Nanobody edits against hemerythrin

The target was hemerythrin from Paucidesulfovibrio.

Target sequence: MPFAQWDESLSIGAEPIDGQHQWLFTILNRLATHIGSPDEEKAVVRCLVDMERYALIHFAAEEAFMREVGYDGLEKHRTVHQGFARSVESYREALINGDIAALDVAGYLRDWLINHVRGADMAIRHHLQSR

Starting nanobody, numbered sequentially along the chain: QVQLQESGGGLVQPGGSLRLSCTASESHLRFFSVGWYRQISGKERELVARIKALFGKTDYSDSVKGRFTITRDNTKNTVYLQMNSLKRGDTAVYYCNAERRILPDVLEIWGQGTQVTVSS

Here is the predicted structure of the unmutated complex.
Amino acid sequence: MPFAQWDESLSIGAEPIDGQHQWLFTILNRLATHIGSPDEEKAVVRCLVDMERYALIHFAAEEAFMREVGYDGLEKHRTVHQGFARSVESYREALINGDIAALDVAGYLRDWLINHVRGADMAIRHHLQSR
Amino acid sequence: QVQLQESGGGLVQPGGSLRLSCTASESHLRFFSVGWYRQISGKERELVARIKALFGKTDYSDSVKGRFTITRDNTKNTVYLQMNSLKRGDTAVYYCNAERRILPDVLEIWGQGTQVTVSS
């Protein structure tokens, strides 16, 4: 069973958003295959770099989509995205100093992503269904 | 509840060697930044050596550099402090400390301590 399990219950019913969510899960699952191996240290650095880049791209696409469909929770949702960016910066600093385990970085990112999709992003699906 | 168990303390002559061990119950030390601290009688507890959770980074107090070596063996779930060229001033209670950062929180655990006495 993958470290970050995608299933249809996480779909918000909108492309490219669903595809981007699945891509973010792929980044996490790639890191997980290296936990406990000699490549763990390189893999966690790579995962954070990829997450910083692709989550930012995804958040921009998601926020543009929310604006396009008239979702009135956009500003609150954007604040949640900004909080994630700050958390990732803190994890990157702890990682550079060797102060945090790769598994703990991976667990934080997985839990945040799943909870975000099930919570805040699912509200977008409900909006779309009410149109 | 995670607990730390130190061992390897004892009485040794100046110039001698000892190896301290720190093992954890109910958790894997590979996820922790692990340090050895010591308390010399009448003084505050001080850092001796620390090995970080990632990248194998180590830090030593100036008083032990070149004489003490901290290592991690994840297969035995143990962190060691190899103490060579021991001096009378190294006499102290040695404590294992383990920290795990789950930001913004930090989990910190202390062992009960093991006595090292350097005496002729």
């Amino acid at each position: 069973m993958p470290f970050a399990q995608w299933d249809e219950s996480l779909s918000i019913g909108a492309e490219p958003i669903d595809g981007q969510h699945q891509w973010l899960f792929t980044i996490l699952n790639r890191l997980a295959t290296h936990i406990g191996s000699p490549d763990e240290e390189k893999a966690v650095v790579r995962c954070l770099v990829d997450m910083e880049r692709y989550a930012l791209i995804h958040f921009a696409a998601e926020e543009a989509f929310m604006r396009e469909v008239g979702y009135d929770g956009l500003e609150k949702h954007r604040t949640v995205h900004q909080g994630f960016a700050r958390s990732v910066e803190s994890y990157r600093e702890a990682l550079i100093n060797g102060d945090i385990a790769a598994l703990d970085v991976a667990g934080y990112l997985r839990d945040w992503l799943i909870n975000h999709v099930r919570g805040a992003d699912m509200a977008i699906r409900h909006h779309l269904q009410s149109r | 509840q995670v607990q730390l168990q130190e061992s390897g303390g004892g009485l040794v002559q100046p110039g001698g060697s000892l190896r301290l061990s720190c093992t954890a119950s109910e958790s894997h030390l590979r996820f922790f930044s692990v340090g050895w601290y010591r308390q010399i009688s009448g003084k505050e507890r001080e850092l001796v050596a620390r090995i970080k959770a990632l990248f194998g980074k180590t830090d030593y107090s100036d008083s032990v550099k070149g004489r003490f070596t901290i290592t991690r063996d994840n297969t035995k779930n143990t962190v060691y402090l190899q103490m060579n060229s021991l001096k009378r001033g190294d006499t102290a209670v040695y404590y294992c400390n383990a920290e795990r950062r789950i930001l913004p929180d930090v989990l910190e655990i202390w062992g009960q301590g093991t006595q090292v006495t350097v005496s002729s």

All structures and binding outcomes here came from prediction, and none was measured.

The first candidate, L103Y in the nanobody's CDR3, was predicted to bind far more weakly than its parent, the starting design. The leucine had rested against target S90 and Y91, on a helix. The tyrosine variant could not be docked reliably, so its contacts were unknown, but a rigid ring with a hydroxyl may have been too long for that spot.

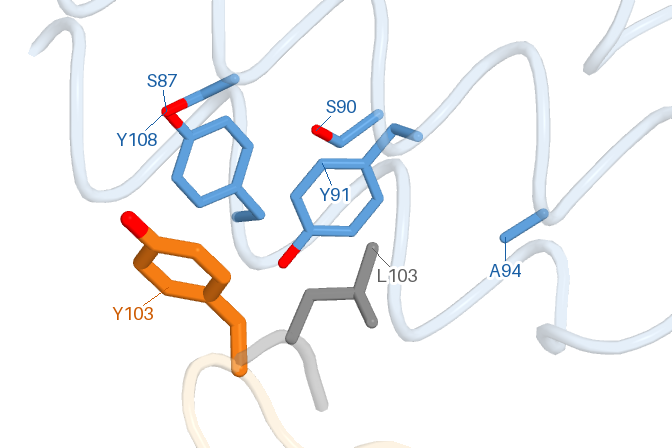
L103Y overlaid on the parent's pose near target S90 and Y91, with the old side chain gray, the new one orange and target residues blue. Throughout, dashed lines are the polar contacts of just the one model drawn; the discussion ignores those that don't recur across predictions.

With I102L, also in CDR3, predicted affinity fell steeply. The isoleucine had only grazed target D104, and the variant had no dependable pose. So faint a contact did not explain the loss. Isoleucine branches closer to the backbone than leucine does, and that shape may have helped to set the loop.

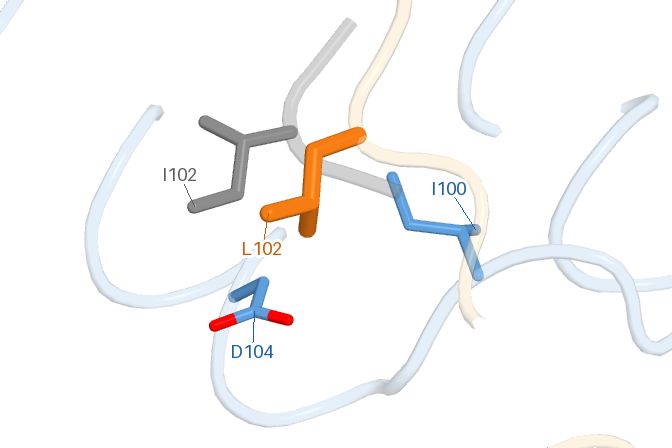
I102L beside target I100 and D104.

L54F, in CDR2, was expected to be a much weaker binder. The leucine had lain against target E41, L95 and G98, with its backbone hydrogen-bonded to the backbone of G98. The variant's position on the target was uncertain. A backbone bond requires a close approach, which a phenyl ring may have obstructed.

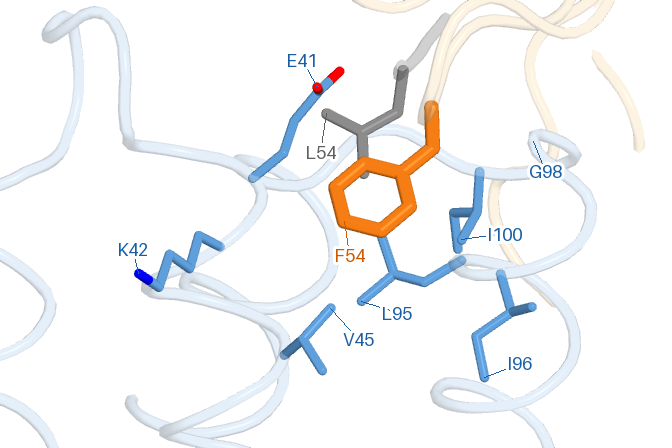
L54F among target E41, V45, L95 and G98.

Further along CDR2, G56V scored below the parent. The glycine had made only glancing contact with target E41, and the valine variant was not placed with confidence. Glycine permits backbone angles that valine resists, so the cost may have come from straining the CDR2 turn.

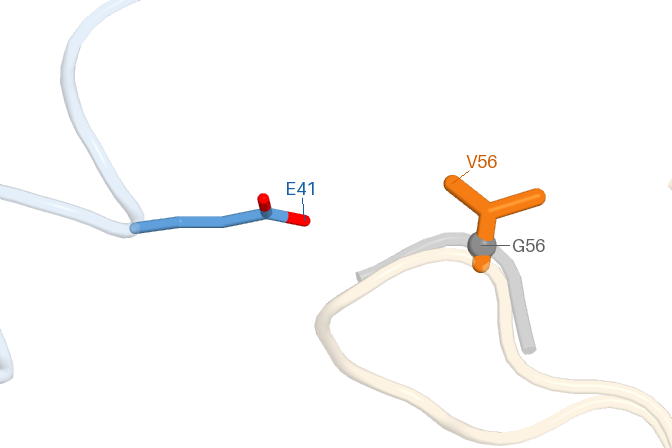
G56V near target E41.

Predicted binding was far weaker with F55L. This CDR2 phenylalanine had leaned on target E41 and L95 while its backbone made a hydrogen bond to E41. No reliable complex emerged for the variant. Leucine kept the hydrophobic character, which suggested that the ring's size or flat face also mattered.

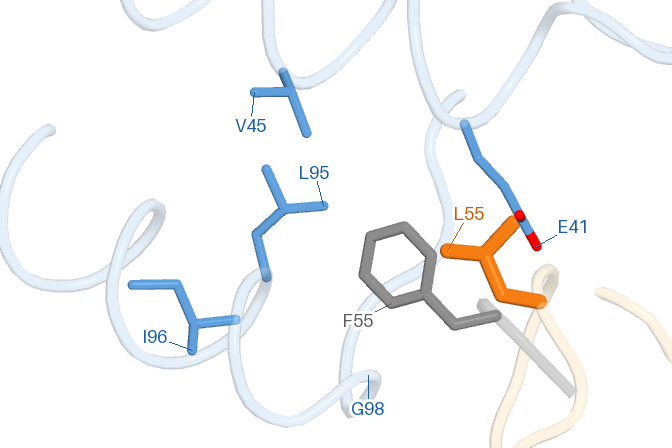
F55L overlaid on the parent's pose, with target E41, V45 and L95.

R100Y, in CDR3, brought a large fall in predicted affinity. The arginine had formed a salt bridge with target D104. The variant's pose was unresolved, but a neutral tyrosine could not have supplied the positive charge, and losing that pairing was the likely cause.

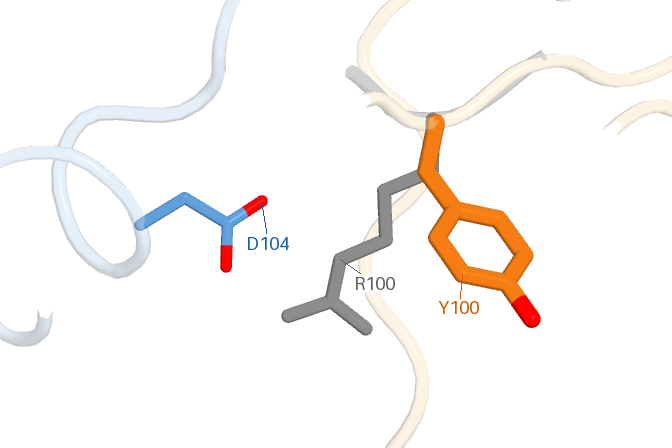
R100Y overlaid on the parent's pose, next to target D104.

The candidate carrying K52R in CDR2 was predicted to bind far more tightly and became the parent. Like the lysine, the arginine hydrogen-bonded to the backbone of target N97, lay against G98 and formed a salt bridge with D99. Elsewhere, nanobody L103 gained a backbone hydrogen bond to target Y91, while nanobody K57 lost its bond to the backbone of target I96. That exchange did not obviously account for so large a gain. Arginine's broad guanidinium group offers more hydrogen-bond donors than lysine's amine, and may have served a backbone carbonyl and a carboxylate together with better geometry.

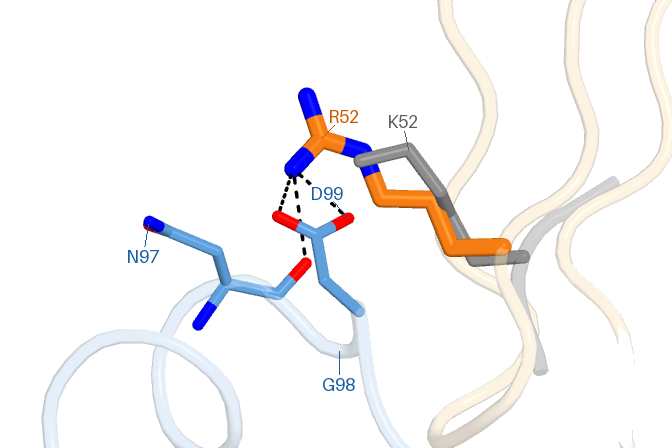
K52R with target N97, G98 and D99.

F31H, in CDR1, scored far below the new parent. The histidine touched target A101 and L103, just as the phenylalanine had. Nanobody K57 recovered its bond to target I96, and the nanobody's own L103 lost its backbone bond to target Y91. Since the ring's partners were unchanged, the likelier problem was chemical: a smaller, polar imidazole is a poor match for purely hydrocarbon side chains.

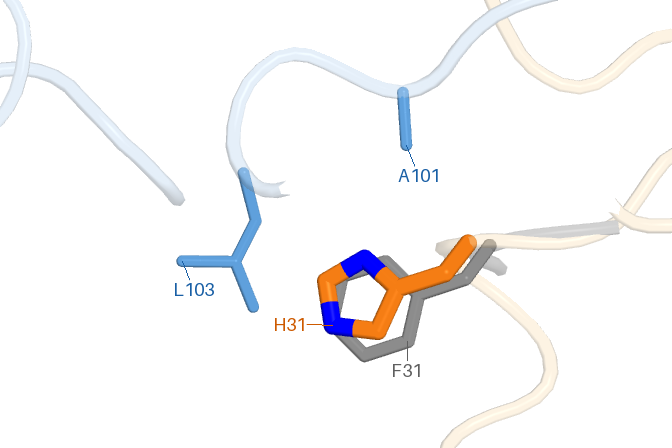
F31H against target A101 and L103.

Predicted affinity dropped sharply with F55V. In the K52R parent, the phenylalanine spread across target E41, V45, L95 and G98 and retained its backbone bond to E41. The variant could not be positioned reliably. Valine, shorter even than leucine, probably could not cover this patch between helices.

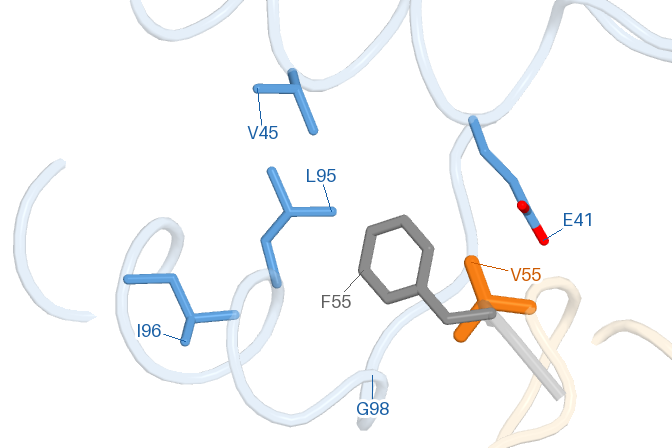
F55V overlaid on the parent's pose, with target E41, V45, L95 and G98.

F55H was also expected to be a far weaker binder. The contacts at stake were the same, and again the modelled complex was too uncertain to read. Histidine preserved a flat ring but placed polar nitrogens where target V45 and L95 offered only hydrocarbon. Taken together, the variants suggested that the site needed both breadth and hydrophobicity.

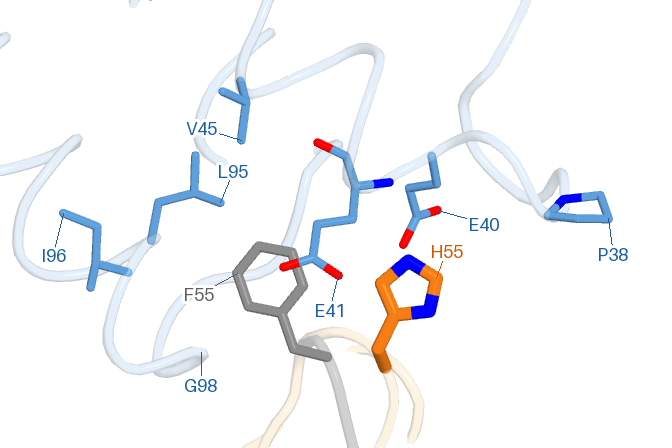
F55H near target E41, V45 and L95.

I102F was predicted to bind much more weakly. In this parent the isoleucine only brushed target Y91 and D104, and the variant gave no trustworthy pose. As with leucine, the lost contacts explained little. Both replacements lacked isoleucine's branch next to the backbone, consistent with a role in shaping CDR3.

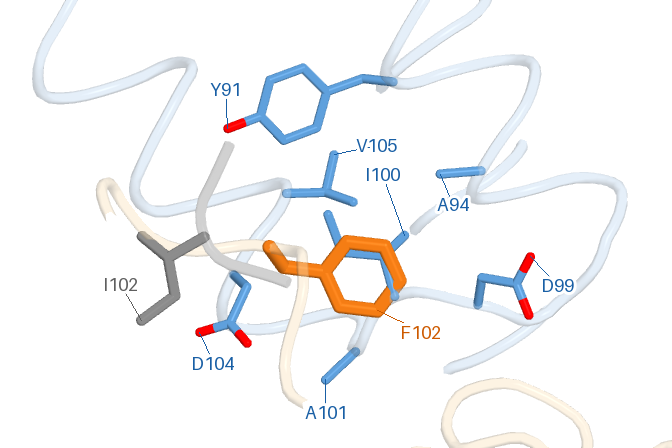
I102F overlaid on the parent's pose, with target Y91, I100 and D104.

For R101M, in CDR3, predicted binding was far weaker. The arginine had lain along target D99 and I100 without forming a salt bridge. The methionine variant's placement was uncertain. Methionine kept a long, flexible chain but gave up the polar tip, which may have been needed beside the acidic D99.

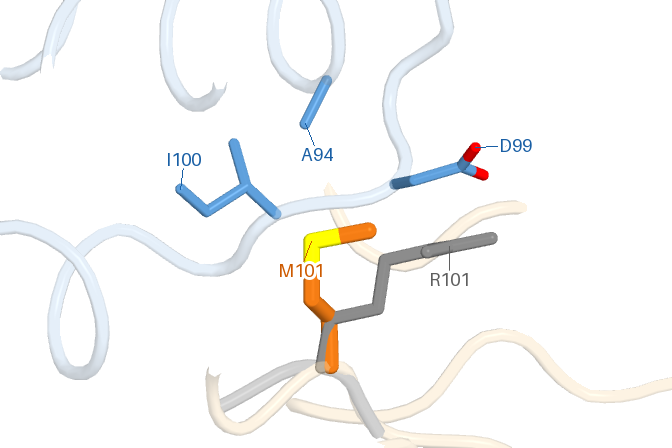
R101M beside target D99 and I100.

R30N, in CDR1, scored well below the parent, a large loss. The arginine had made a salt bridge with target E40. Although no dependable pose was obtained for the variant, asparagine is both shorter and uncharged, and probably could not replace that attraction.

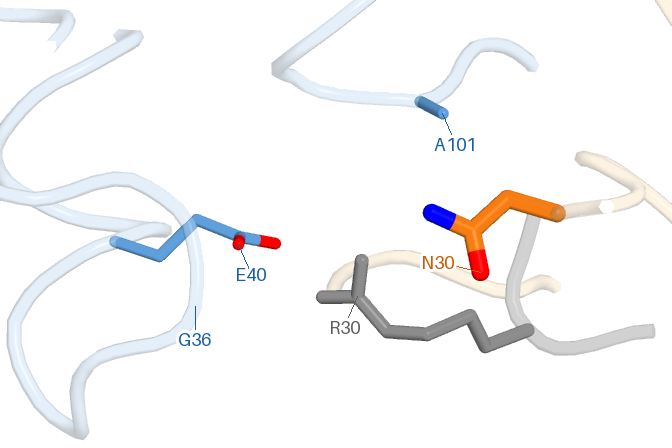
R30N overlaid on the parent's pose, near target E40.

With L103D in the nanobody, predicted affinity fell heavily. The leucine had sat against target S90 and Y91, with its backbone hydrogen-bonded to Y91. The variant did not settle into a credible complex. Shielding a carboxylate from water beside an aromatic ring is costly, and together with the tyrosine result this pointed to a preference for a nonpolar side chain of moderate size.

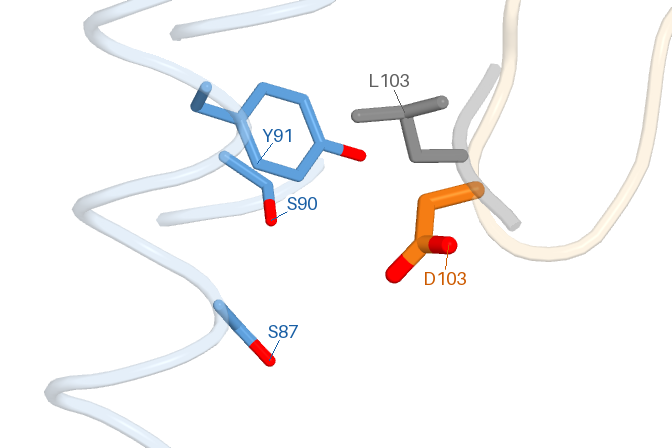
L103D overlaid on the parent's pose, with target S87, S90 and Y91.

Predicted affinity rose with L54A, and this candidate became the parent, carrying K52R with it. The alanine gave up the leucine's contact with target E41 but still touched G98 and kept the backbone-to-backbone bond to it. Around it, nanobody A53 gained contact with target A101, and nanobody K57 regained its bond to the backbone of I96 and met N97, while nanobody F55 lost contact with G98. Trimming the side chain may have let CDR2 settle more snugly along the target loop. That reading also fitted the large loss seen earlier with the bulkier phenylalanine.

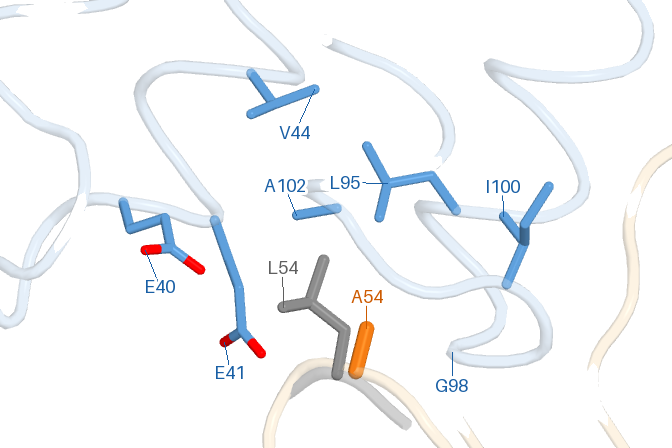
L54A with target E41, L95, G98 and I100.

F55L, tried again on the K52R/L54A parent, was expected to be a weaker binder. This time the contacts could be read. The leucine kept the backbone bond and the contact with target E41, but touched I96 in place of V45 and L95. This supported the inference that phenylalanine's value lay in covering the hydrophobic patch at V45 and L95.

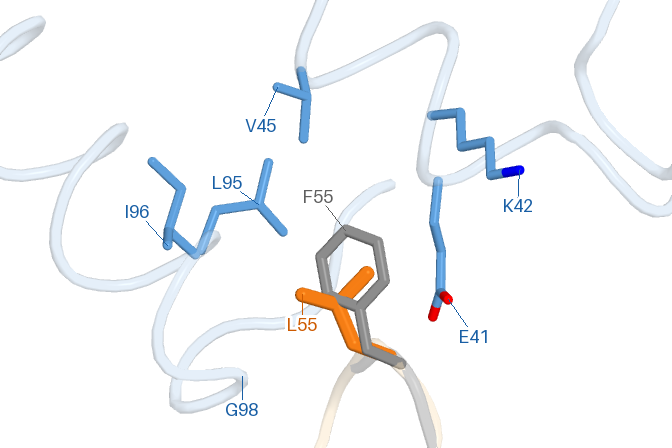
F55L among target E41, V45, L95 and I96.

R101H left predicted binding about the same, and the edit was not carried forward. The arginine in this parent rested against target D99, whereas the histidine hydrogen-bonded to the backbone of D99 and touched I100. Nanobody L103 lost its contact with target S90. Histidine is usually neutral, so a full positive charge seemed unnecessary here. Set against the methionine result, obtained on an earlier parent, this suggested that a polar group able to donate a hydrogen bond was what counted.

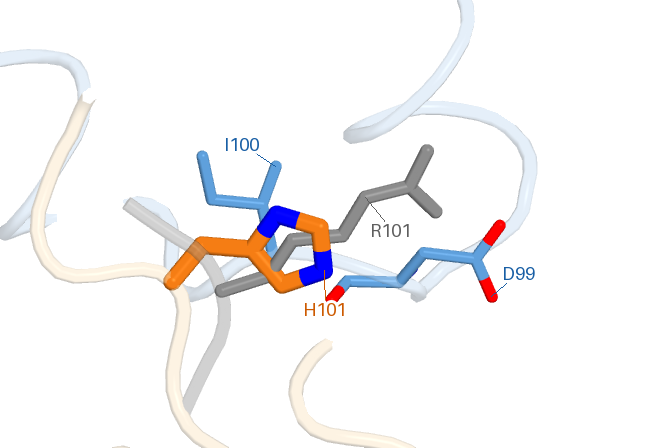
R101H beside target D99 and I100.

The best design overall was K52R/L54A. It was predicted to bind far more tightly than the starting nanobody, and its interface was modelled with moderate confidence.

Final sequence: QVQLQESGGGLVQPGGSLRLSCTASESHLRFFSVGWYRQISGKERELVARIRAAFGKTDYSDSVKGRFTITRDNTKNTVYLQMNSLKRGDTAVYYCNAERRILPDVLEIWGQGTQVTVSS

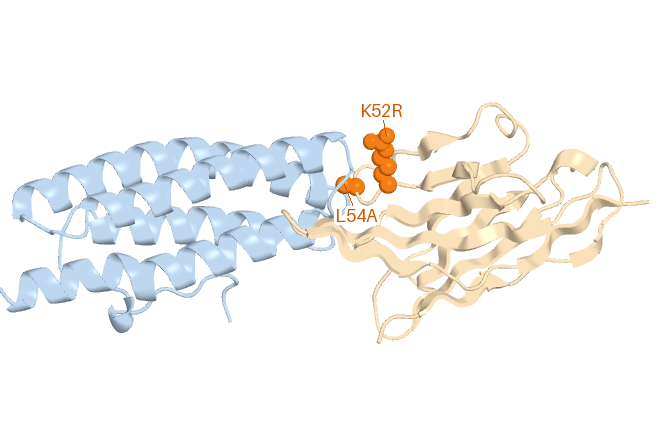
The final complex, with the target pale blue, the nanobody pale orange and the side chains changed by K52R/L54A as orange spheres.

The predictions favored a binder whose CDR2 lay close along target I96 to A101, where a helix runs into a loop. Arginine suited nanobody position 52, reaching the backbone of target N97 and the charge of D99. Nanobody A53 and A54 bonded backbone to backbone with target G98, and a small side chain was preferred at 54. Nanobody K57 added a bond to the backbone of target I96, while glycine was preferred to valine at 56.

Around that core, the predictions favored phenylalanine at nanobody position 55, over target V45 and L95, and at 31, against target A101 and L103. In CDR3 they favored arginine at 100 to pair with target D104, a hydrogen-bonding arginine or histidine at 101 beside target D99, isoleucine at 102, and leucine at 103 against target S90 and Y91. Arginine was also preferred at nanobody position 30, although its salt bridge to target E40 was not among the final model's contacts.

The changes to avoid, by these predictions, were added bulk at nanobody position 54, smaller or more polar replacements for F31 and F55, loss of the charge at 30 or 100, methionine at 101, and tyrosine or aspartate at 103. Even nanobody G56 and I102, which hardly met the target, were best left alone. Many of the weaker candidates had no reliable pose, so the reasons offered for them were less secure than the preferences themselves.